The target was a PIN domain-containing protein from an unclassified Candidatus Bathyarchaeota archaeon.

Target sequence: MSQRLIFDASGILNLLRILGGRAPDVLRRGSTITLAFYEVGNALWRECSLLGRITSEEASKTIRTVFGLLQTMNVVELKSEKIGDSILNLAIKLGITYYDASYLAEAIRTGGVLVTDDEKLSKAAESIGLKTKTSRELIDHP

Starting minibinder sequence: QREYFDWTLPLENANEDSIATFKFLLIQENEEFYSSLSKDDARFAFEQVGKYREIIKNDDGTVTLRQDIDELKEAVKKRQ

Predicted starting complex, target first:
């Protein structure tokens, strides 16, 4: 009944986009890892500093909204030597970044479903037998 | 036929932070369009988001922020 849901940054942002004010009800029962905070922050920095699409004030307002949402979730820190070794071996085995492998390792550790809209990450997860859902699939088939 | 970007939230959450977030989410949904633009045109397109945004009060105590995507793209074309 209670399958654990592990969200990456792409899944979180897309659920926020699709569900608006209903996003907290879905996300607060799920988990993410601390990396998601950095990915959101870096995306906003890129939109502002590299792409010039938003101002620093707009980025600050957005980070307050999104970090407020992230803080309602179960946020997991992957900081033990054991989990670090597992992430590293997974990244090497699959030919993916340590960052991407971190989400997979948490899904493996919990036996959970990875919720991501990143096709590369979902394909990597499926290649090792993990269950995945896109944000749309989660809404349609909770 | 007209393309809109809609984002629905409780009325009490319709603030400056949510408006900035709306703009960011709109860019993410329309990444291909924004990627095709120069830096100056992209900033102009982003600034137009707030200009033609509709605020729709719903019966259930929520509001929908609506951006007409076709008008946004047309405004950018006219500037060019």
């Amino acid at each position: 009944m209670s399958q654990r849901l592990i969200f990456d940054a792409s899944g979180i942002l897309n659920l926020l986009r699709i569900l608006g004010g209903r996003a907290p009800d879905v996300l607060r029962r799920g988990s993410t890892i601390t990396l998601a905070f950095y990915e959101v922050g870096n995306a906003l920095w890129r939109e502002c500093s590299l792409l010039g699409r938003i101002t620093s004030e707009e980025a600050s307002k957005t980070i307050r909204t999104v970090f407020g949402l992230l803080q309602t979730m179960n946020v997991v820190e992957l900081k033990s030597e054991k989990i670090g070794d597992s992430i590293l071996n997974l990244a090497i085995k699959l030919g993916i970044t340590y960052y991407d492998a971190s989400y997979l390792a948490e899904a493996i550790r919990t036996g959970g479903v990875l919720v991501t809209d990143d096709e590369k990450l979902s394909k990597a997860a499926e290649s090792i037998g993990l269950k995945t859902k896109t944000s749309r699939e989660l809404i349609d088939h909770p | 036929q007209r393309e809109y970007f809609d984002w629905t939230l409780p009325l009490e959450n319709a603030n400056e932070d949510s408006i900035a977030t709306f703009k960011f989410l709109l860019i993410q949904e329309n990444e291909e369009f924004y990627s095709s633009l120069s830096k100056d045109d992209a900033r102009f397109a982003f600034e137009q988001v707030g200009k033609y945004r509709e605020i729709i009060k719903n019966d259930d105590g929520t509001v929908t922020l609506r951006q007409d995507i076709d008008e946004l793209k047309e405004a950018v074309k006219k500037r060019q």

The effect of each change was inferred from modelling, so all structures and outcomes were computed rather than measured.

The first variant, N13->E, altered a loop residue of the binder that had no stable contact with the target. It was predicted to give essentially no change in affinity. The glutamate only grazed target G21 and found no charged partner, which probably explained its lack of effect. The starting design remained the reference, the best design so far, on which each new variant was built and against which it was judged.

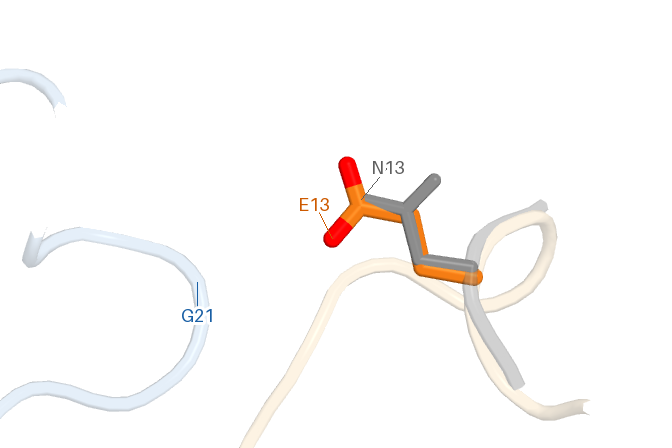
N13->E beside target G21, with the old side chain in gray, the new one in orange and the target in blue. These views use one predicted model apiece and draw its polar contacts as dashes; the discussion ignores those that don't recur across predictions.

S18->Q + F24->M changed two residues in the binder's first helix. S18 had lain at the fringe of target T65, whereas F24 had packed against target L13, L44, E47 and T62. This variant was predicted to lose much of its affinity. The model could not place it reliably on the target, so no new contacts could be assigned. Replacing a broad, rigid ring with a flexible methionine was the likelier cause, although the serine change could not be cleared. Neither change was kept.

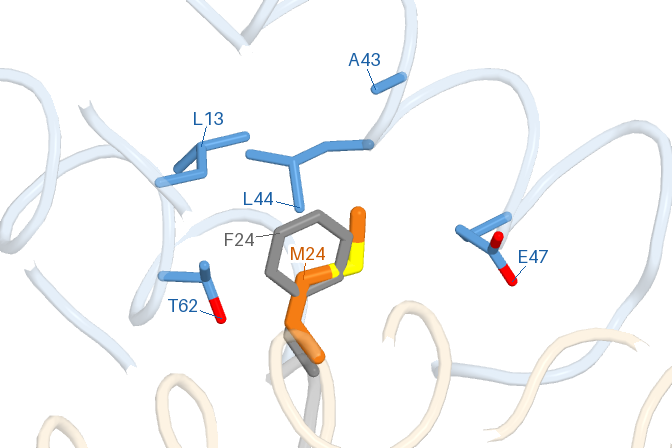
F24->M with target L13, A43, L44, E47 and T62.

A14->L + E29->Q combined a change at a binder loop residue with no lasting target contact and one at a first-helix glutamate that had packed against target R17 and formed a salt bridge with it. Computationally, the binder carrying both bound more favorably than the reference. L14 remained out of contact, while Q29 still lay against R17 and now formed a hydrogen bond with it. A neutral amide therefore appeared to be an adequate partner for this arginine, but the gain could not be assigned to either change alone. The variant became the reference.

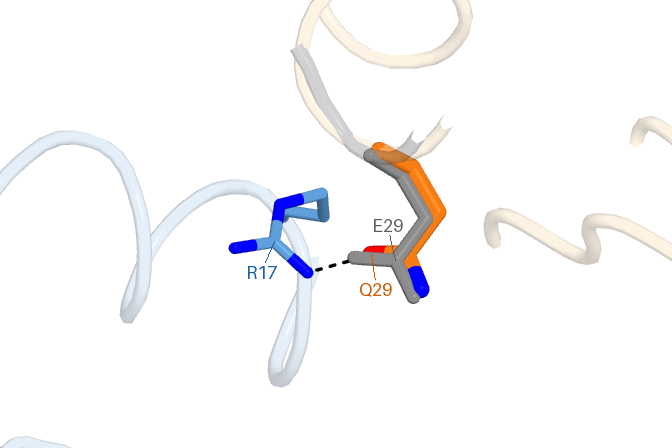
E29->Q with target R17.

D41->E + G50->S altered two residues of the binder's second helix, neither of which had engaged the target consistently. With these changes in place, the binder was expected to bind better. Neither new side chain made a stable contact, so the interface offered no explanation. Glutamate and serine generally suit a helix better than aspartate and glycine, respectively, and either might have steadied the binder's fold. Both changes were carried forward.

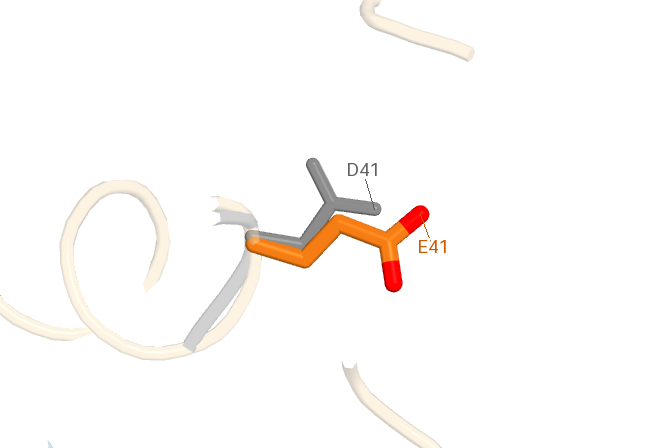
D41->E, with no target residue near enough to be drawn.

I27->E placed an acid in the binder's first helix, where the isoleucine had rested against target R53. The comparison predicted no appreciable change in affinity. E27 kept that packing and added a salt bridge to the arginine, but it also came close to the like charge of target E47. Elsewhere, binder R43 gained a hydrogen bond to the backbone of target R53, and binder Y34 lost its packing against that residue. These gains and costs may have cancelled, and the reference retained I27.

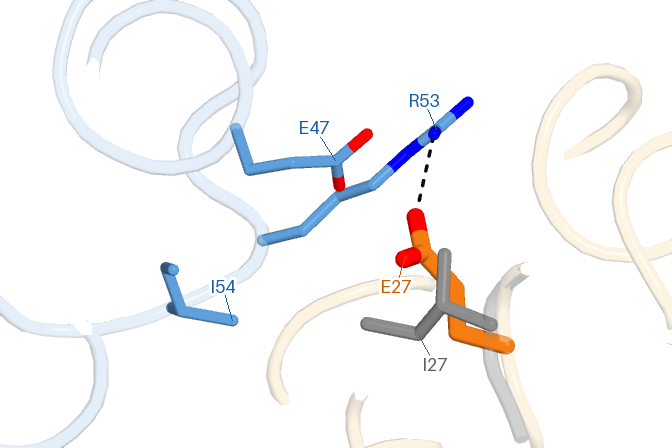
I27->E with target E47, R53 and I54.

T21->A shortened a first-helix residue of the binder that had packed against target T62 and T65 and formed a hydrogen bond with T65. The variant was predicted to lose affinity. Alanine still touched T65, but the hydrogen bond and the packing on T62 were gone, and binder K39 no longer lay against target L51. Threonine probably suited this spot because it offered both a hydroxyl and a methyl group to a surface that itself bore threonines. The change was discarded.

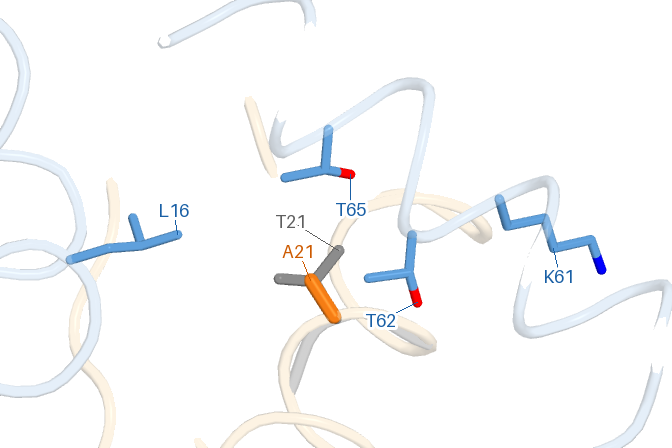
T21->A with target L16, K61, T62 and T65.

R53->L replaced the binder's own R53, a loop residue with no persistent target contact, distinct from the target arginine of the same number. In the model, this binder bound more favorably than the reference. The leucine made no stable contact either, but binder Y34 gained a backbone hydrogen bond with target R53, and binder F46 gained packing against target T55. The benefit was thus presumably indirect, perhaps arising from a small adjustment in how the binder sat. This variant became the reference.

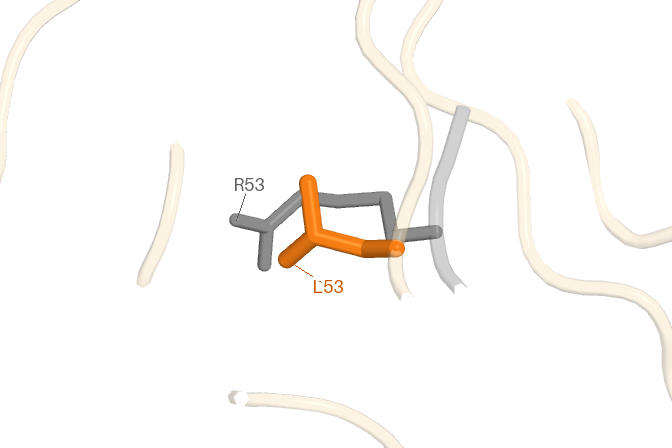
Binder R53->L, with no target residue close enough to be shown.

Y34->L removed an aromatic ring from the binder's first helix, where the tyrosine had packed against target R53 and shared a backbone hydrogen bond with it. With leucine in place, the binder was expected to bind worse. L34 only brushed the arginine, and binder A42 also lost its packing there, although binder F24 gained contact with target A43. A tyrosine offers an arginine a broad, flat surface, which the shorter, branched leucine apparently could not supply. Y34 was retained.

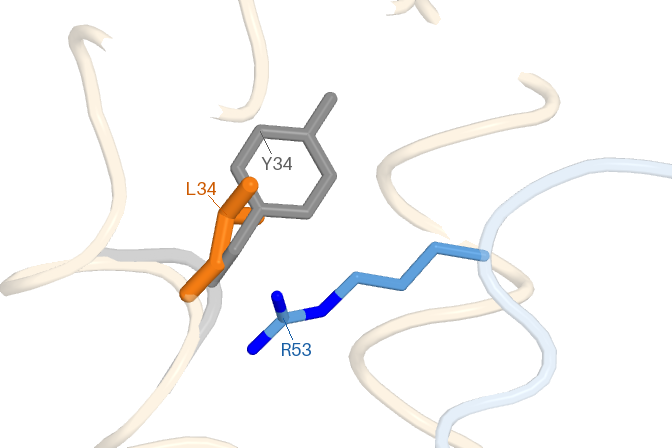
Y34->L with target R53.

D17->E lengthened an acid in the binder's first helix. The aspartate had packed against target K61 and R64, with a salt bridge to R64 and a backbone hydrogen bond to target T65. The predicted result was about the same affinity as the reference. Glutamate preserved the salt bridge, the hydrogen bond and the contact with K61, losing only the packing on R64. This basic patch seemed to accept an acid of either length, and the reference was left unchanged.

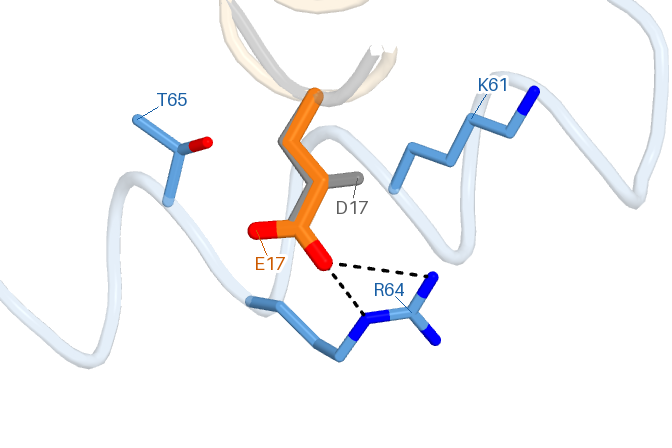
D17->E with target K61, R64 and T65.

L9->N put a polar residue into the binder's first strand, where the leucine had made only glancing contact with target G21. This variant was predicted to lose a great deal of affinity. No reliable bound arrangement emerged, and so slight an original contact did not account for the result. Leucine may have supported the fold or positioned the strand, whose neighboring T8 formed a backbone-to-backbone hydrogen bond with target G21. Asparagine, which generally suits strands poorly, was not adopted.

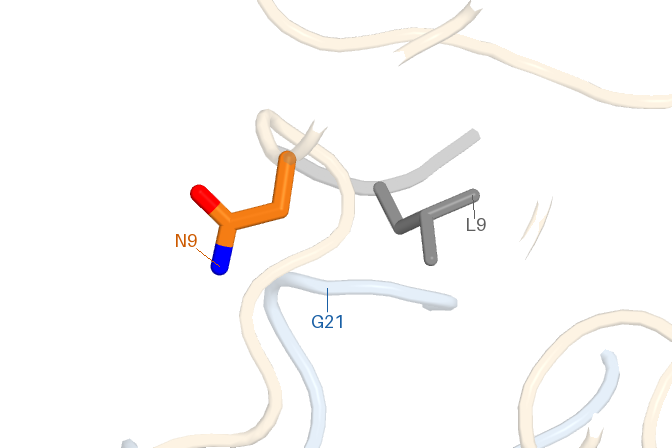
L9->N near target G21, with the variant superimposed on the earlier design's pose.

W7->E + Q28->F altered the binder's first strand and first helix together. W7 had packed against target L16, R17 and G20 and formed a hydrogen bond with the backbone of L16, while Q28 had only skimmed target L13 in the reference. Computationally, this binder bound far less favorably, and its position on the target was left uncertain. A glutamate could reproduce neither the broad surface of the indole ring nor its hydrogen bond donor, which made the loss of tryptophan a plausible cause. Crowding by the new phenylalanine could also have contributed. Both changes were dropped.

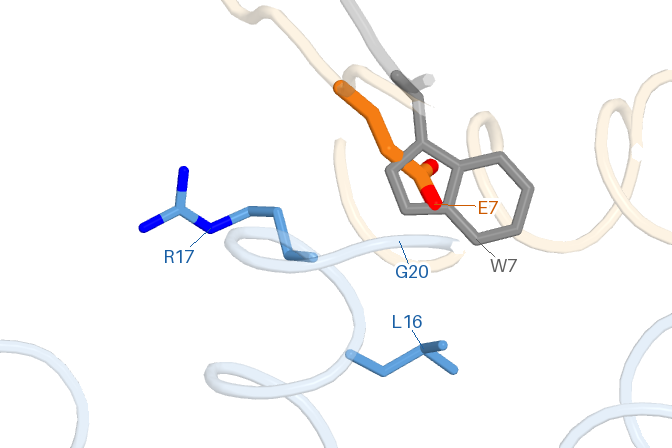
W7->E with target L16, R17 and G20.

F24->L + E31->Q changed two residues of the binder's first helix. F24 had occupied the patch formed by target L13, L44, E47 and T62, and E31 had formed a salt bridge with target R53 while lying near the like charge of target E47. With both changes, the binder was expected to bind much worse. The model again found no dependable placement. As with methionine, a smaller hydrophobic residue may have filled the space of F24 inadequately, but the removal of the charge at E31 prevented a firm attribution. The reference kept both original residues.

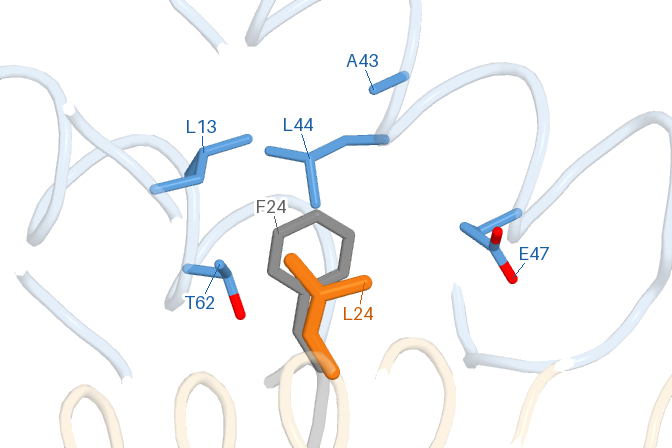
F24->L with target L13, A43, L44, E47 and T62.

D17->I substituted a branched hydrocarbon for the binder aspartate that had lain against target K61 and R64, bridging to the charge of R64 and making a backbone hydrogen bond to target T65. A large loss in affinity was predicted, and no bound orientation could be trusted. Since glutamate had been tolerated here, the contrast suggested that the negative charge mattered more than the exact length, although the branched shape of isoleucine might also have fitted poorly. The change was rejected.

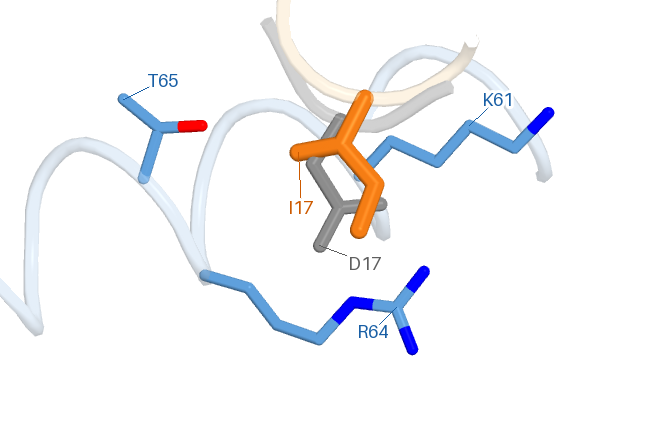
D17->I with target K61, R64 and T65.

F46->N replaced a ring in the binder's second helix that had packed against target I54, T55 and E58. The variant was predicted to gain affinity. Asparagine gave up that packing and formed a hydrogen bond with E58. A small polar group may have suited the target's carboxylate better than a bulky hydrophobic ring, which could cover the charge without satisfying it. This variant became the reference.

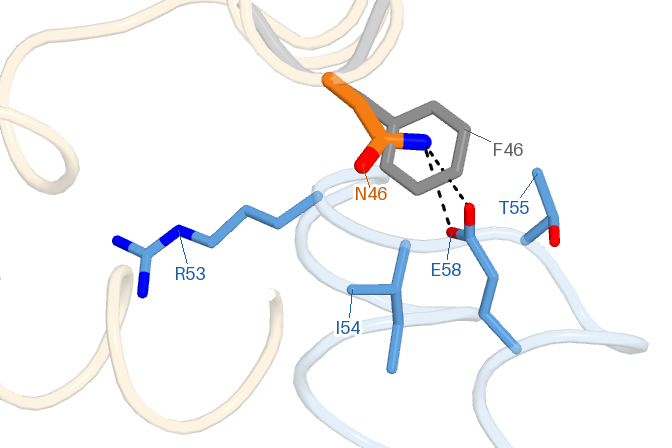
F46->N with target R53, I54, T55 and E58.

F24->R introduced a positive charge where the binder's phenylalanine had contacted target L13, L44, E47 and T62. In the model, this binder bound less favorably than the reference. The arginine packed against L44, E47 and T62 and formed a salt bridge with E47, but it lost L13. Binder Q28 gained a hydrogen bond to target N14 and packing on target R17, and binder K39 gained packing on target L50. These additions apparently did not make up for the ring. All the replacements tried at position 24 were consistent with a preference for a large, flat, nonpolar group, and F24 was kept.

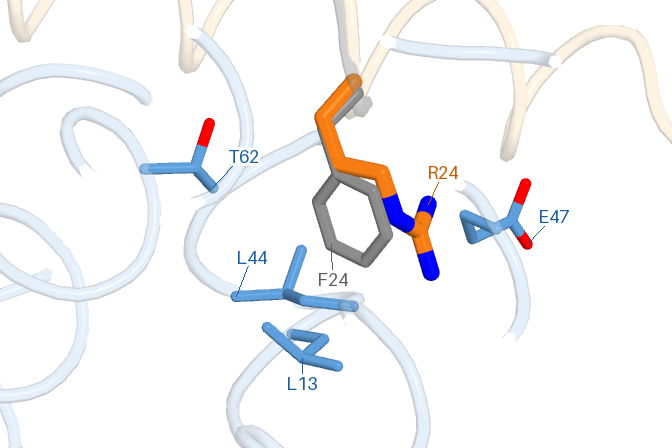
F24->R with target L13, L44, E47 and T62.

Y34->D + A42->I changed two binder residues that had both packed against target R53, the tyrosine also sharing a backbone hydrogen bond with it. With this pair in place, the binder was expected to bind far worse. I42 still lay against the arginine, but D34 made no stable target contact despite its complementary charge. Binder K39 lost its hydrogen bond to the backbone of target S49 and its packing on target L51, and binder N46 lost its hydrogen bond to target E58. The result agreed with the earlier cost of removing the tyrosine, although the bulkier isoleucine might also have displaced the second helix. Neither change was retained.

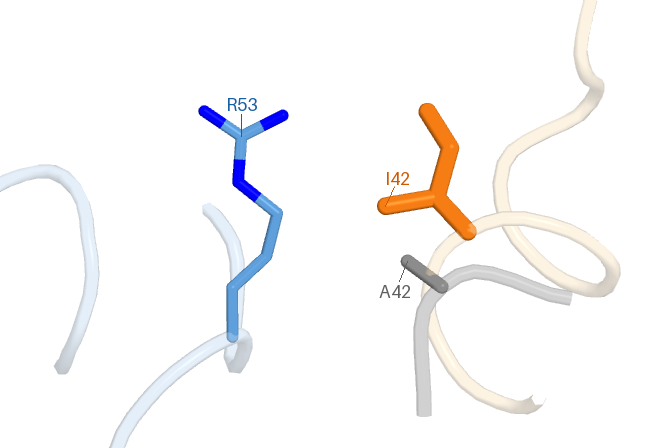
A42->I with target R53, with the earlier binder superimposed on the new pose.

The best design overall was the reference established by F46->N, which carried A14->L + E29->Q + D41->E + F46->N + G50->S + R53->L. It was predicted to bind far better than the starting design, and its interface was modelled with confidence.

Final minibinder sequence: QREYFDWTLPLENLNEDSIATFKFLLIQQNEEFYSSLSKDEARFANEQVSKYLEIIKNDDGTVTLRQDIDELKEAVKKRQ

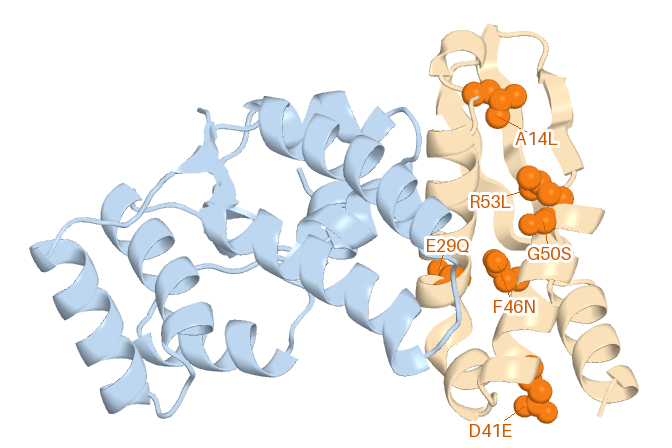
The whole final complex, with the target in pale blue, the binder in pale orange and the side chains that differ from the start as orange spheres.

Taken together, the predictions favored a binder whose first helix presented an aromatic ring at position 24 to target L13, L44, E47 and T62, a threonine at 21 to target T62 and T65, and an acid at 17 to target K61 and R64. Target R53 was best served by keeping the tyrosine at 34, with binder I27, E31 and A42 also in contact. Target E58 favored asparagine over phenylalanine at 46, and target R17 accepted glutamine at 29. On the first strand, the predictions supported keeping L9 and, less directly, W7 against target L16, R17 and G20. Binder E16 and K23 formed salt bridges with target K61 and E58, respectively, but were never varied.

The predictions argued against removing the rings at 24 and 34, shortening T21 to alanine, placing a branched hydrophobic residue at 17 or putting asparagine at 9. New salt bridges at 24 and 27 brought no predicted gain, whereas changes away from the interface sometimes did, provided that the main contacts stayed in place.